Q: The target is a YdhG-like domain-containing protein from Bacteroidota: MKTETEKVNEFMQKFNHPLQEEMDAVREIIMKANASIGEHIKWGMPSFFYKNDMATFAPKAKKYVQIVFHKGVLLDDGSGLLEGDHPERRDAKFHNMEDVKAKQSNLGKVVNNWVKIMNQ

The starting design is a 70-residue minibinder: MKEVSMDVVFEIADQIPREIANEHKAEIEALYEKKVKEAGKKDFSDDEANEIFYKAMFEIAAPEYLKLNQ

The two are predicted to dock like this:
Amino acid sequence: MKTETEKVNEFMQKFNHPLQEEMDAVREIIMKANASIGEHIKWGMPSFFYKNDMATFAPKAKKYVQIVFHKGVLLDDGSGLLEGDHPERRDAKFHNMEDVKAKQSNLGKVVNNWVKIMNQ
Amino acid sequence: MKEVSMDVVFEIADQIPREIANEHKAEIEALYEKKVKEAGKKDFSDDEANEIFYKAMFEIAAPEYLKLNQ
């Protein structure tokens, strides 16, 4: 029986996204930002959670790595990382490795904000 | 359910347990491909492609989820 992390590892090895290295880096940043963050598969995509679902890789984005923050409206810090005007959902998009590195600090802050909110 | 807003589609997608979502992955992917072919368009934006996927998800998985919650 595979662990949830083993299932995500298997997915990442097989998915072959045009920006797979960037996608791997985004996953690593999220998981390292806070030890309380878990990962699993939802809708066939890697998804990250603490108590409730936080963020899921978008299933069909190819031109950039896209991750959806399901309640991103609660996490937006005005840095420009989280995009969109949906009542709850926000997107983060990463166009190349330089973009991932530039957004790494703010991505980590968003993850820690989620953990903080979920602990209230 | 033909004219369901994307706000409702996203809301239901967030509520559906991952066990149900993952059980139907193959059906959802097949319906996604059918919808892409039927649209006749070759160059979907990433946002358009994601929306087609979530609509396929809704058609396949949402009825089962909603029945279980009665």

Where does it sit?

A: Its first two helices meet the target's H40 to G44 stretch, including W43, and helix 1 also reaches target H70, H86 and R89. Helix 3 lies along the target's P59 to Y64 loop. Every structure and outcome here is a computed prediction, not a laboratory measurement. Each mutant is made from the best design so far, called the reference.

Q: Binder R18 pairs with target E4 and touches H40 and K42, Y32 rests on target K60, and N50 hydrogen-bonds to target K60 and Q66. Is the binder worse after R18K, Y32I and N50S?

A: Yes, it is predicted to bind far worse, with no reliable placement. The shorter side chains may miss their partners, though no single mutation can be blamed.

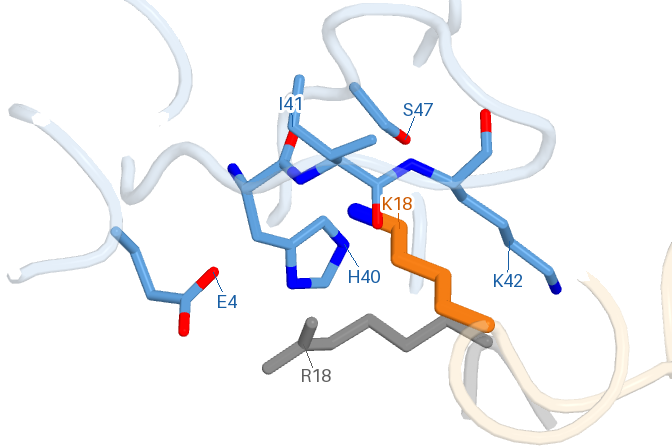
R18K overlaid on the reference pose near target E4, H40 and K42, with the old side chain gray, the new one orange and the target's residues blue. Dashes in these pictures mark polar contacts in a single prediction; some don't hold up in repeat predictions, and the text doesn't count them.

Q: Suppose E29Q is introduced in helix 2, where the glutamate forms a salt bridge with target K60. What happens to binding?

A: It is expected to weaken sharply, and no convincing complex emerges. Glutamine keeps the size but drops the charge, so the charge pairing probably matters.

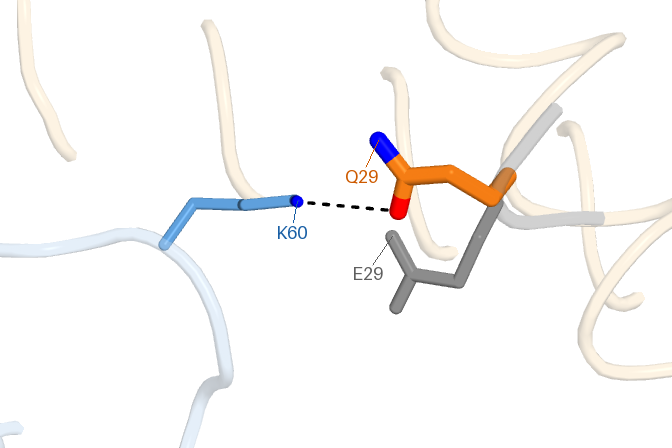
E29Q beside target K60.

Q: Binder F44, in a loop, makes no lasting target contact. Which way does affinity move with F44L?

A: Upward, by prediction, making this the reference. The leucine also stays off the target. Elsewhere, binder D14 trades target H70 for a salt bridge with K42, binder D7 moves from target H86 to P87, and binder A13 settles against target W43. The benefit may be indirect.

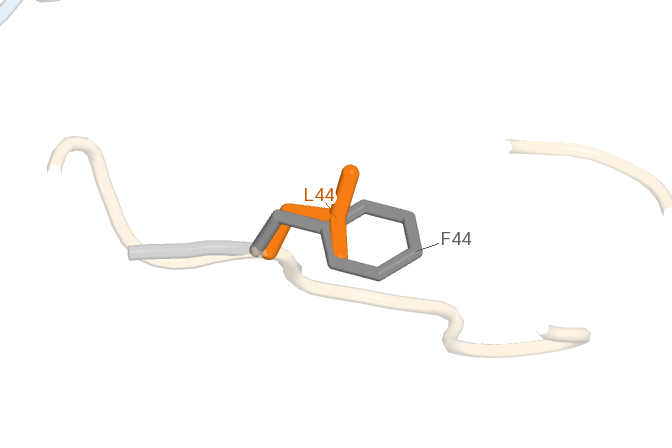
F44L, with no target residue close enough to show.

Q: Binder F10 leans on target R89, and binder A61 on target W43. Is a mutant with F10W and A61G worse than the reference?

A: Yes, modelled binding is far worse, and its position is uncertain. Tryptophan may not fit these surroundings, while glycine removes a methyl group and could loosen helix 3.

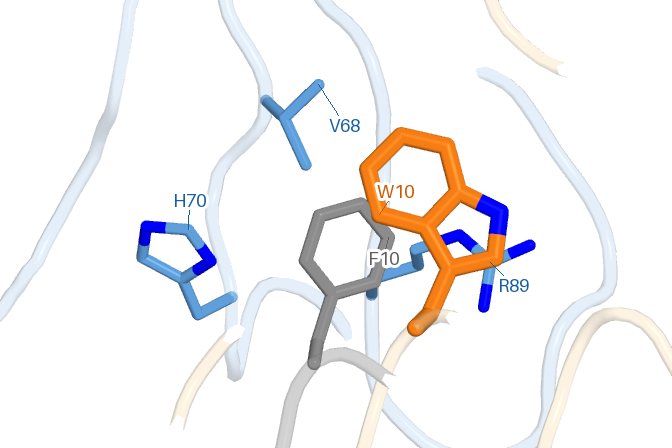
F10W near target V68, H70 and R89.

Q: In helix 3, F53 lies against target P59 and K60. What would F53Q do?

A: It would probably weaken binding greatly. The binder adopts a different predicted pose, with Q53 against target K62 and K63. In this design, the ring may help hold helix 3 in place.

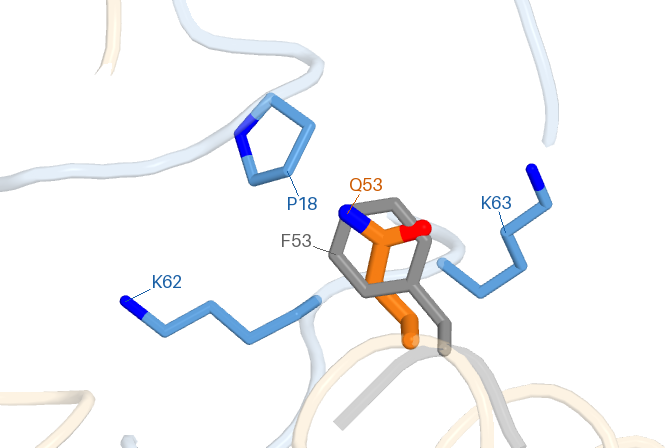
F53Q near target P18, K62 and K63, with the reference overlaid on the mutant's pose.

Q: Binder H24 grazes target W43, D46 hydrogen-bonds to the backbone of target K62 and K63, and D47 engages target Y64 and K93. Where does affinity go with H24L, D46V and D47N?

A: Steeply downward in the prediction, with no dependable pose. Removing two negative charges beside a lysine-rich loop is a plausible cause, and valine's side chain cannot hydrogen-bond.

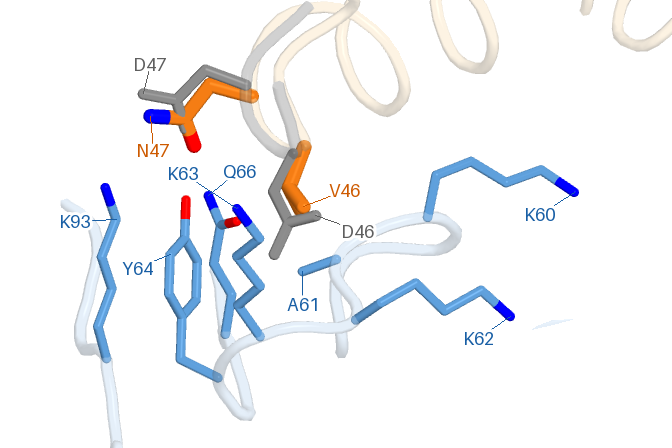
D46V and D47N overlaid on the reference pose, by target K62, K63, Y64 and K93.

Q: Binder D7 touches target P87, D14 pairs with target K42, and F53 covers target P59 and K60. Is binding worse after D7A, D14S and F53L?

A: Yes, it is computed to be much worse, and the binder has no clear placement. Lost charge and reduced packing could both contribute.

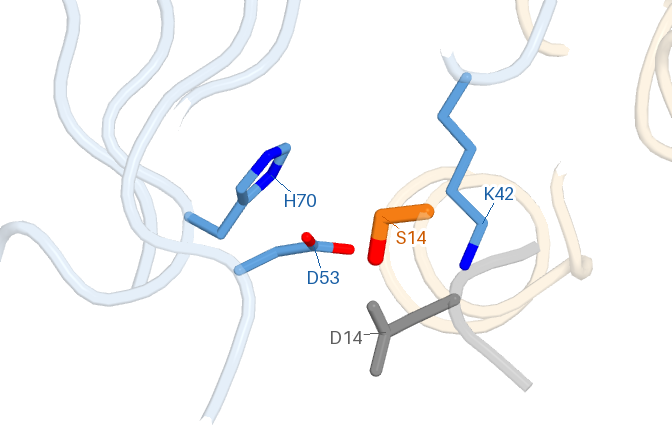
D14S overlaid on the reference pose, near target K42, D53 and H70.

Q: Suppose A13M and R18H go in. Binder A13 touches target W43 and makes a backbone hydrogen bond to it, while R18 holds target E4, H40 and K42. What follows?

A: Binding is expected to weaken. M13 meets target W43 without that bond, H18 keeps only target K42, and binder D14 and I16 lose their backbone bonds to that lysine. Histidine is probably too short and too weakly charged to replace arginine, though methionine may share the blame.

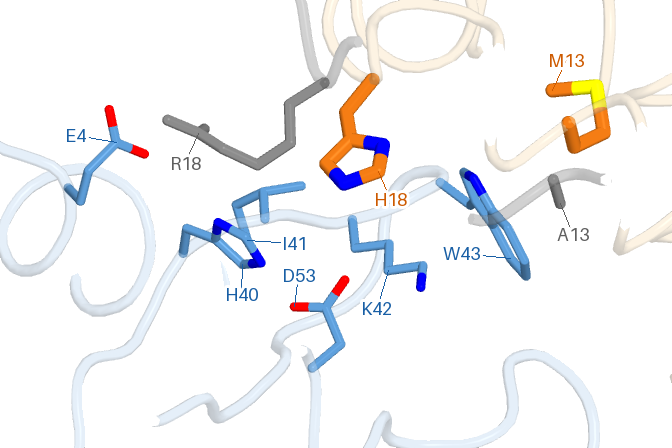
R18H and A13M among target E4, H40, K42 and W43.

Q: Binder D7 touches target P87, A21 rests on target W43, and D46 grips the target's A61 to Y64 segment. Which direction does affinity take with D7N, A21V and D46E?

A: Far downward, as modelled, leaving no trustworthy pose. Valine might crowd target W43, or the longer glutamate might fit poorly in this design, but their effects cannot be separated.

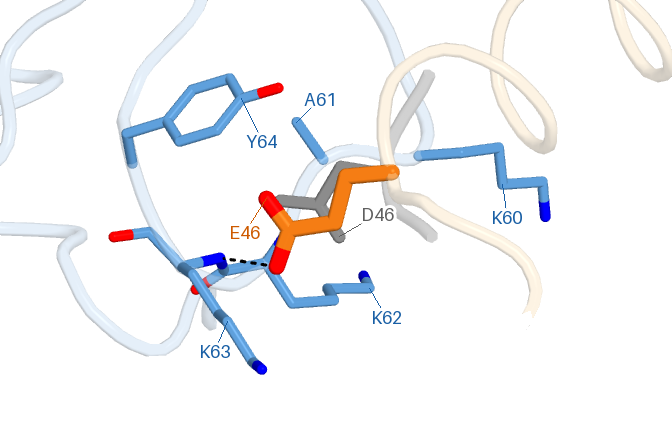
D46E beside target residues K60 to Y64.

Q: Is the binder worse with F10W alone, replacing the helix 1 ring that touches target R89?

A: Yes, predicted binding is far worse, again without a settled pose. The drop therefore does not require A61G. This reference seems unable to accommodate the larger ring.

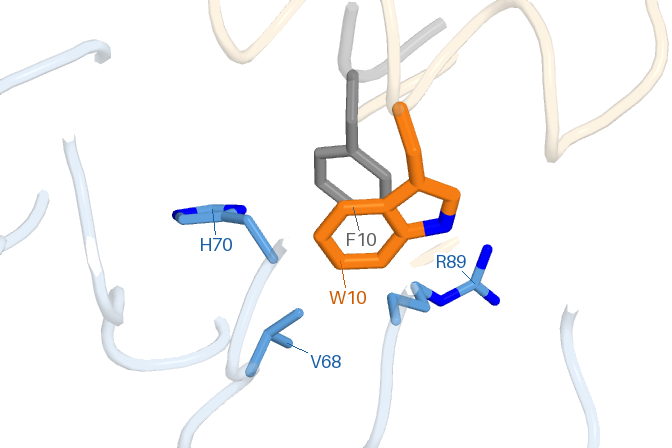
F10W overlaid on the reference pose, near target V68, H70 and R89.

Q: Binder A13 touches target W43, K25 brushes target F11 and G44, and F53 sits on target P59 and K60. What would A13L, K25Y and F53Q do together?

A: Binding is predicted to improve, and this becomes the reference. L13 and Y25 both press on target W43, with Y25 also covering G44. Q53 keeps the old ring's partners, and binder D14 returns from target K42 to H70. Since F53Q alone does so poorly, added hydrophobic packing around target W43 probably holds the pose, though neither A13L nor K25Y can be credited individually.

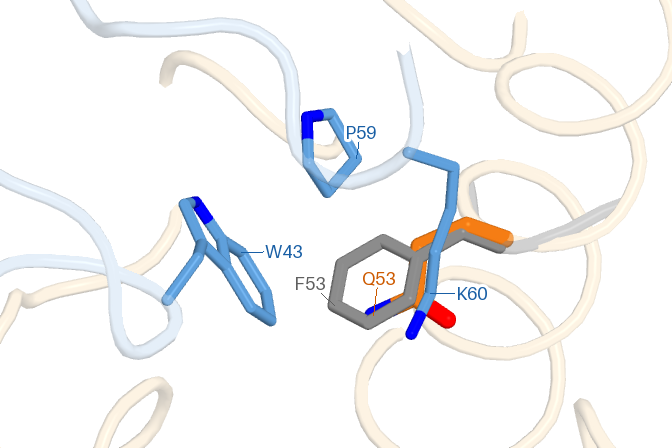
F53Q with target W43, P59 and K60.

Q: Binder D14 now bonds to target H70, E29 to target K60, and D46 to the backbone of target K62 and K63. How does affinity move with D14E, E29A and D46N?

A: Sharply downward, by computation. E14 keeps target H70 and adds K42 and K71, but A29 loses its salt bridge and N46 lets go of target K63. The loss at position 29 is a likely contributor, given E29Q.

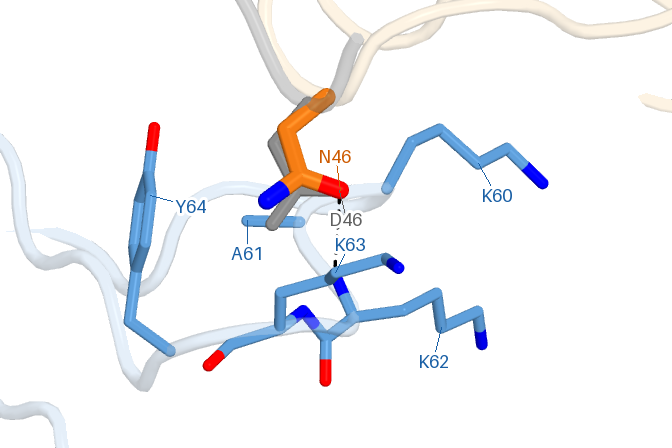
D46N against target residues K60 to Y64.

Q: I12, in helix 1, has no consistent contact with the target. Is the binder worse after I12V?

A: No, it is predicted to bind about the same, so the reference stays. Valine makes no lasting contact either, which may be why trimming one carbon matters little.

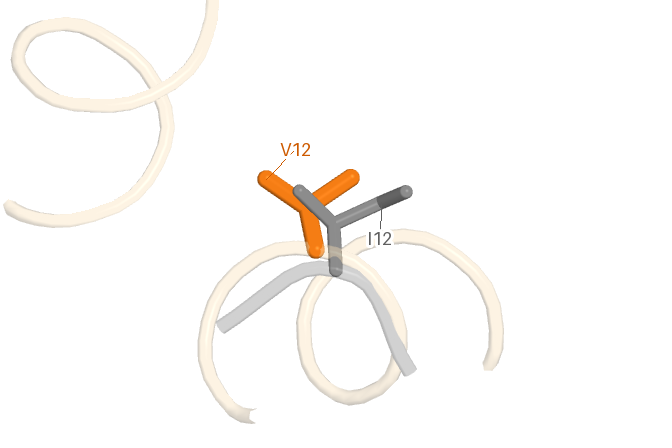
I12V, with no target residue near enough to draw.

Q: Suppose F10W is made in the current reference, where F10 touches target H86 and R89. What happens?

A: Probably little change in modelled binding, and it is not kept. W10 touches the same partners, while binder D7 rests on target H86 without its hydrogen bond. Tolerance for tryptophan apparently depends on the rest of the binder.

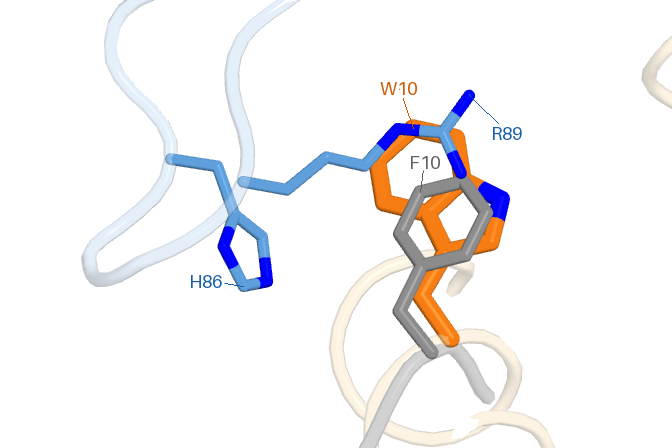
F10W beside target H86 and R89.

Q: Binder D14 contacts target H70, R18 spans target E4 and H40 to K42, and Q53 meets target P59 and K60. Which way does affinity go with D14E, R18K and Q53H?

A: A long way down, in the prediction. E14 still touches target H70 and H53 keeps its partners, but K18 loses the salt bridge to target E4 and the hydrogen bonds to H40 and I41. Arginine's branched tip may supply bonds that lysine cannot, although R18K is not isolated here.

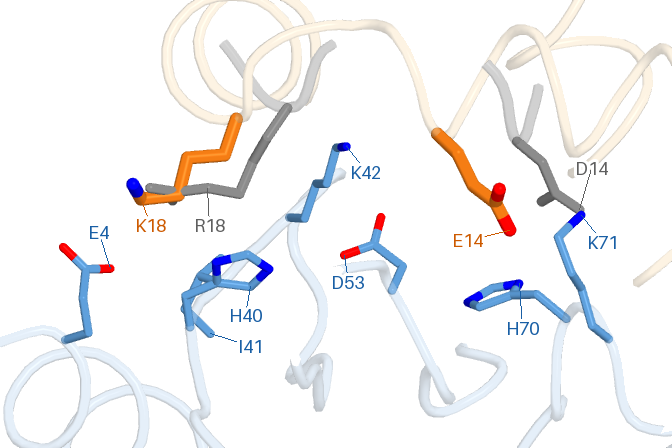
R18K and D14E near target E4, H40, K42 and H70.

Q: Neither H24 in helix 2 nor K55 in helix 3 steadily touches the target. Is the binder worse after H24Y and K55R?

A: No, it is predicted to bind better and becomes the reference. Neither new residue engages the target, and binder N22 loses a hydrogen bond to the backbone of target G44. The contacts do not explain the gain.

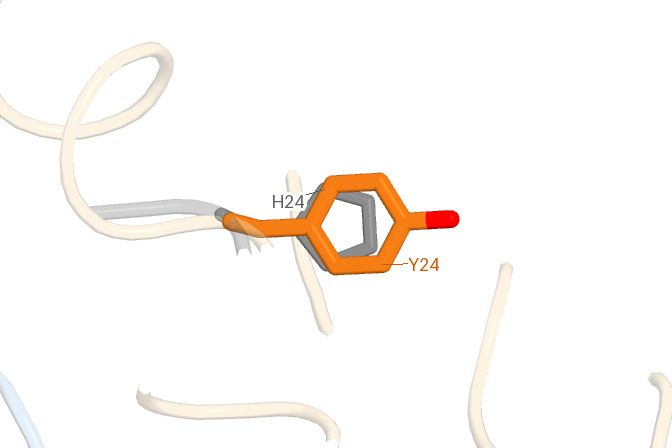
H24Y, with no target residue within drawing range.

Q: Along helix 3, Q53 touches target P59 and K60, Y54 touches target P59, and A61 touches target W43. What would Q53G, Y54M and A61W do?

A: They are expected to weaken binding severely. The pose shifts: M54 keeps target P59, but G53 only skims target K60 and W61 hardly reaches target G44. Glycine may leave a gap, and tryptophan may be too bulky for alanine's place.

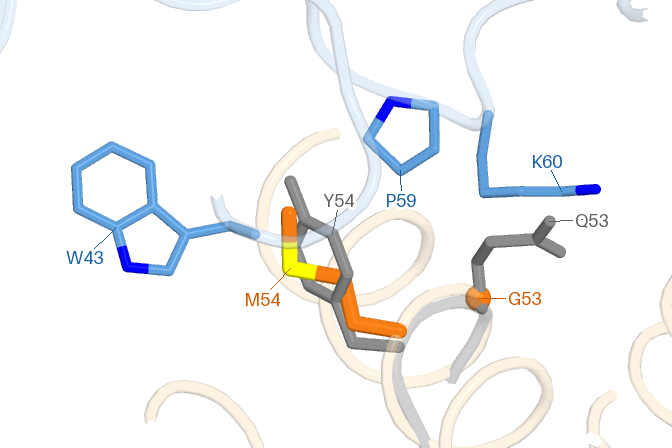
Y54M and Q53G near target W43, P59 and K60, with the reference overlaid on the mutant's pose.

Q: Binder D7 bonds to target H86, F10 lies on target H86 and R89, and D46 bonds to the backbone of target K62 and K63. Where does affinity move with D7N, F10L and D46E?

A: Nowhere much, as predicted, so the reference stands. N7 makes a backbone hydrogen bond with target H86, L10 keeps both partners, and E46 retains the bond to target K62 but not K63. Similar contacts seem to suffice, so D7N and D46E are not harmful in every setting.

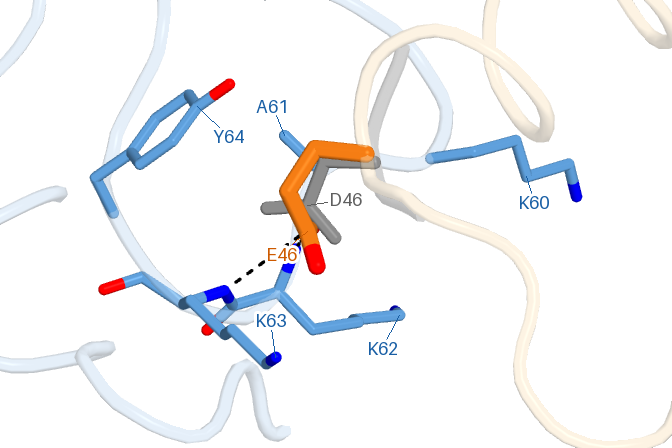
D46E alongside target residues K60 to Y64.

Q: Which design is best overall?

A: The one carrying A13L, H24Y, K25Y, F44L, F53Q and K55R. It is predicted to bind far better than the start, with a confidently modelled interface: MKEVSMDVVFEILDQIPREIANEYYAEIEALYEKKVKEAGKKDLSDDEANEIQYRAMFEIAAPEYLKLNQ

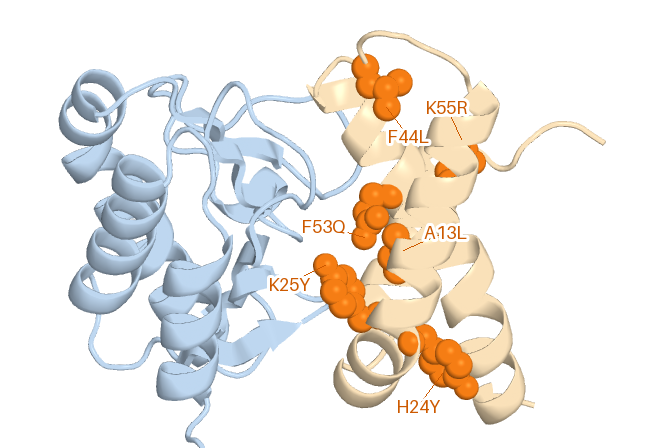
The final complex, with the target pale blue, the binder pale orange and side chains that differ from the start as orange spheres.

Q: What does this target want from a binder?

A: The predictions favor a hydrophobic cradle around target W43, formed by binder L13, I16, Y25, I28 and M57, with small alanines at 21 and 61. Around it, they favor arginine at 18 for target E4 and H40, glutamate at 29 for target K60, and an acidic residue at 46 for the lysine-rich loop. Of those three, only position 29 is tested alone. Binder D14 and N50 add hydrogen bonds, and position 10 suits a hydrophobic side chain against target H86 and R89.

They argue against neutralizing binder E29 and, less directly, against shortening R18 or putting glycine on the contact face of helix 3. Glutamine at 53 and tryptophan at 10 depend on context, and are tolerated here only in designs that also carry L13 and Y25.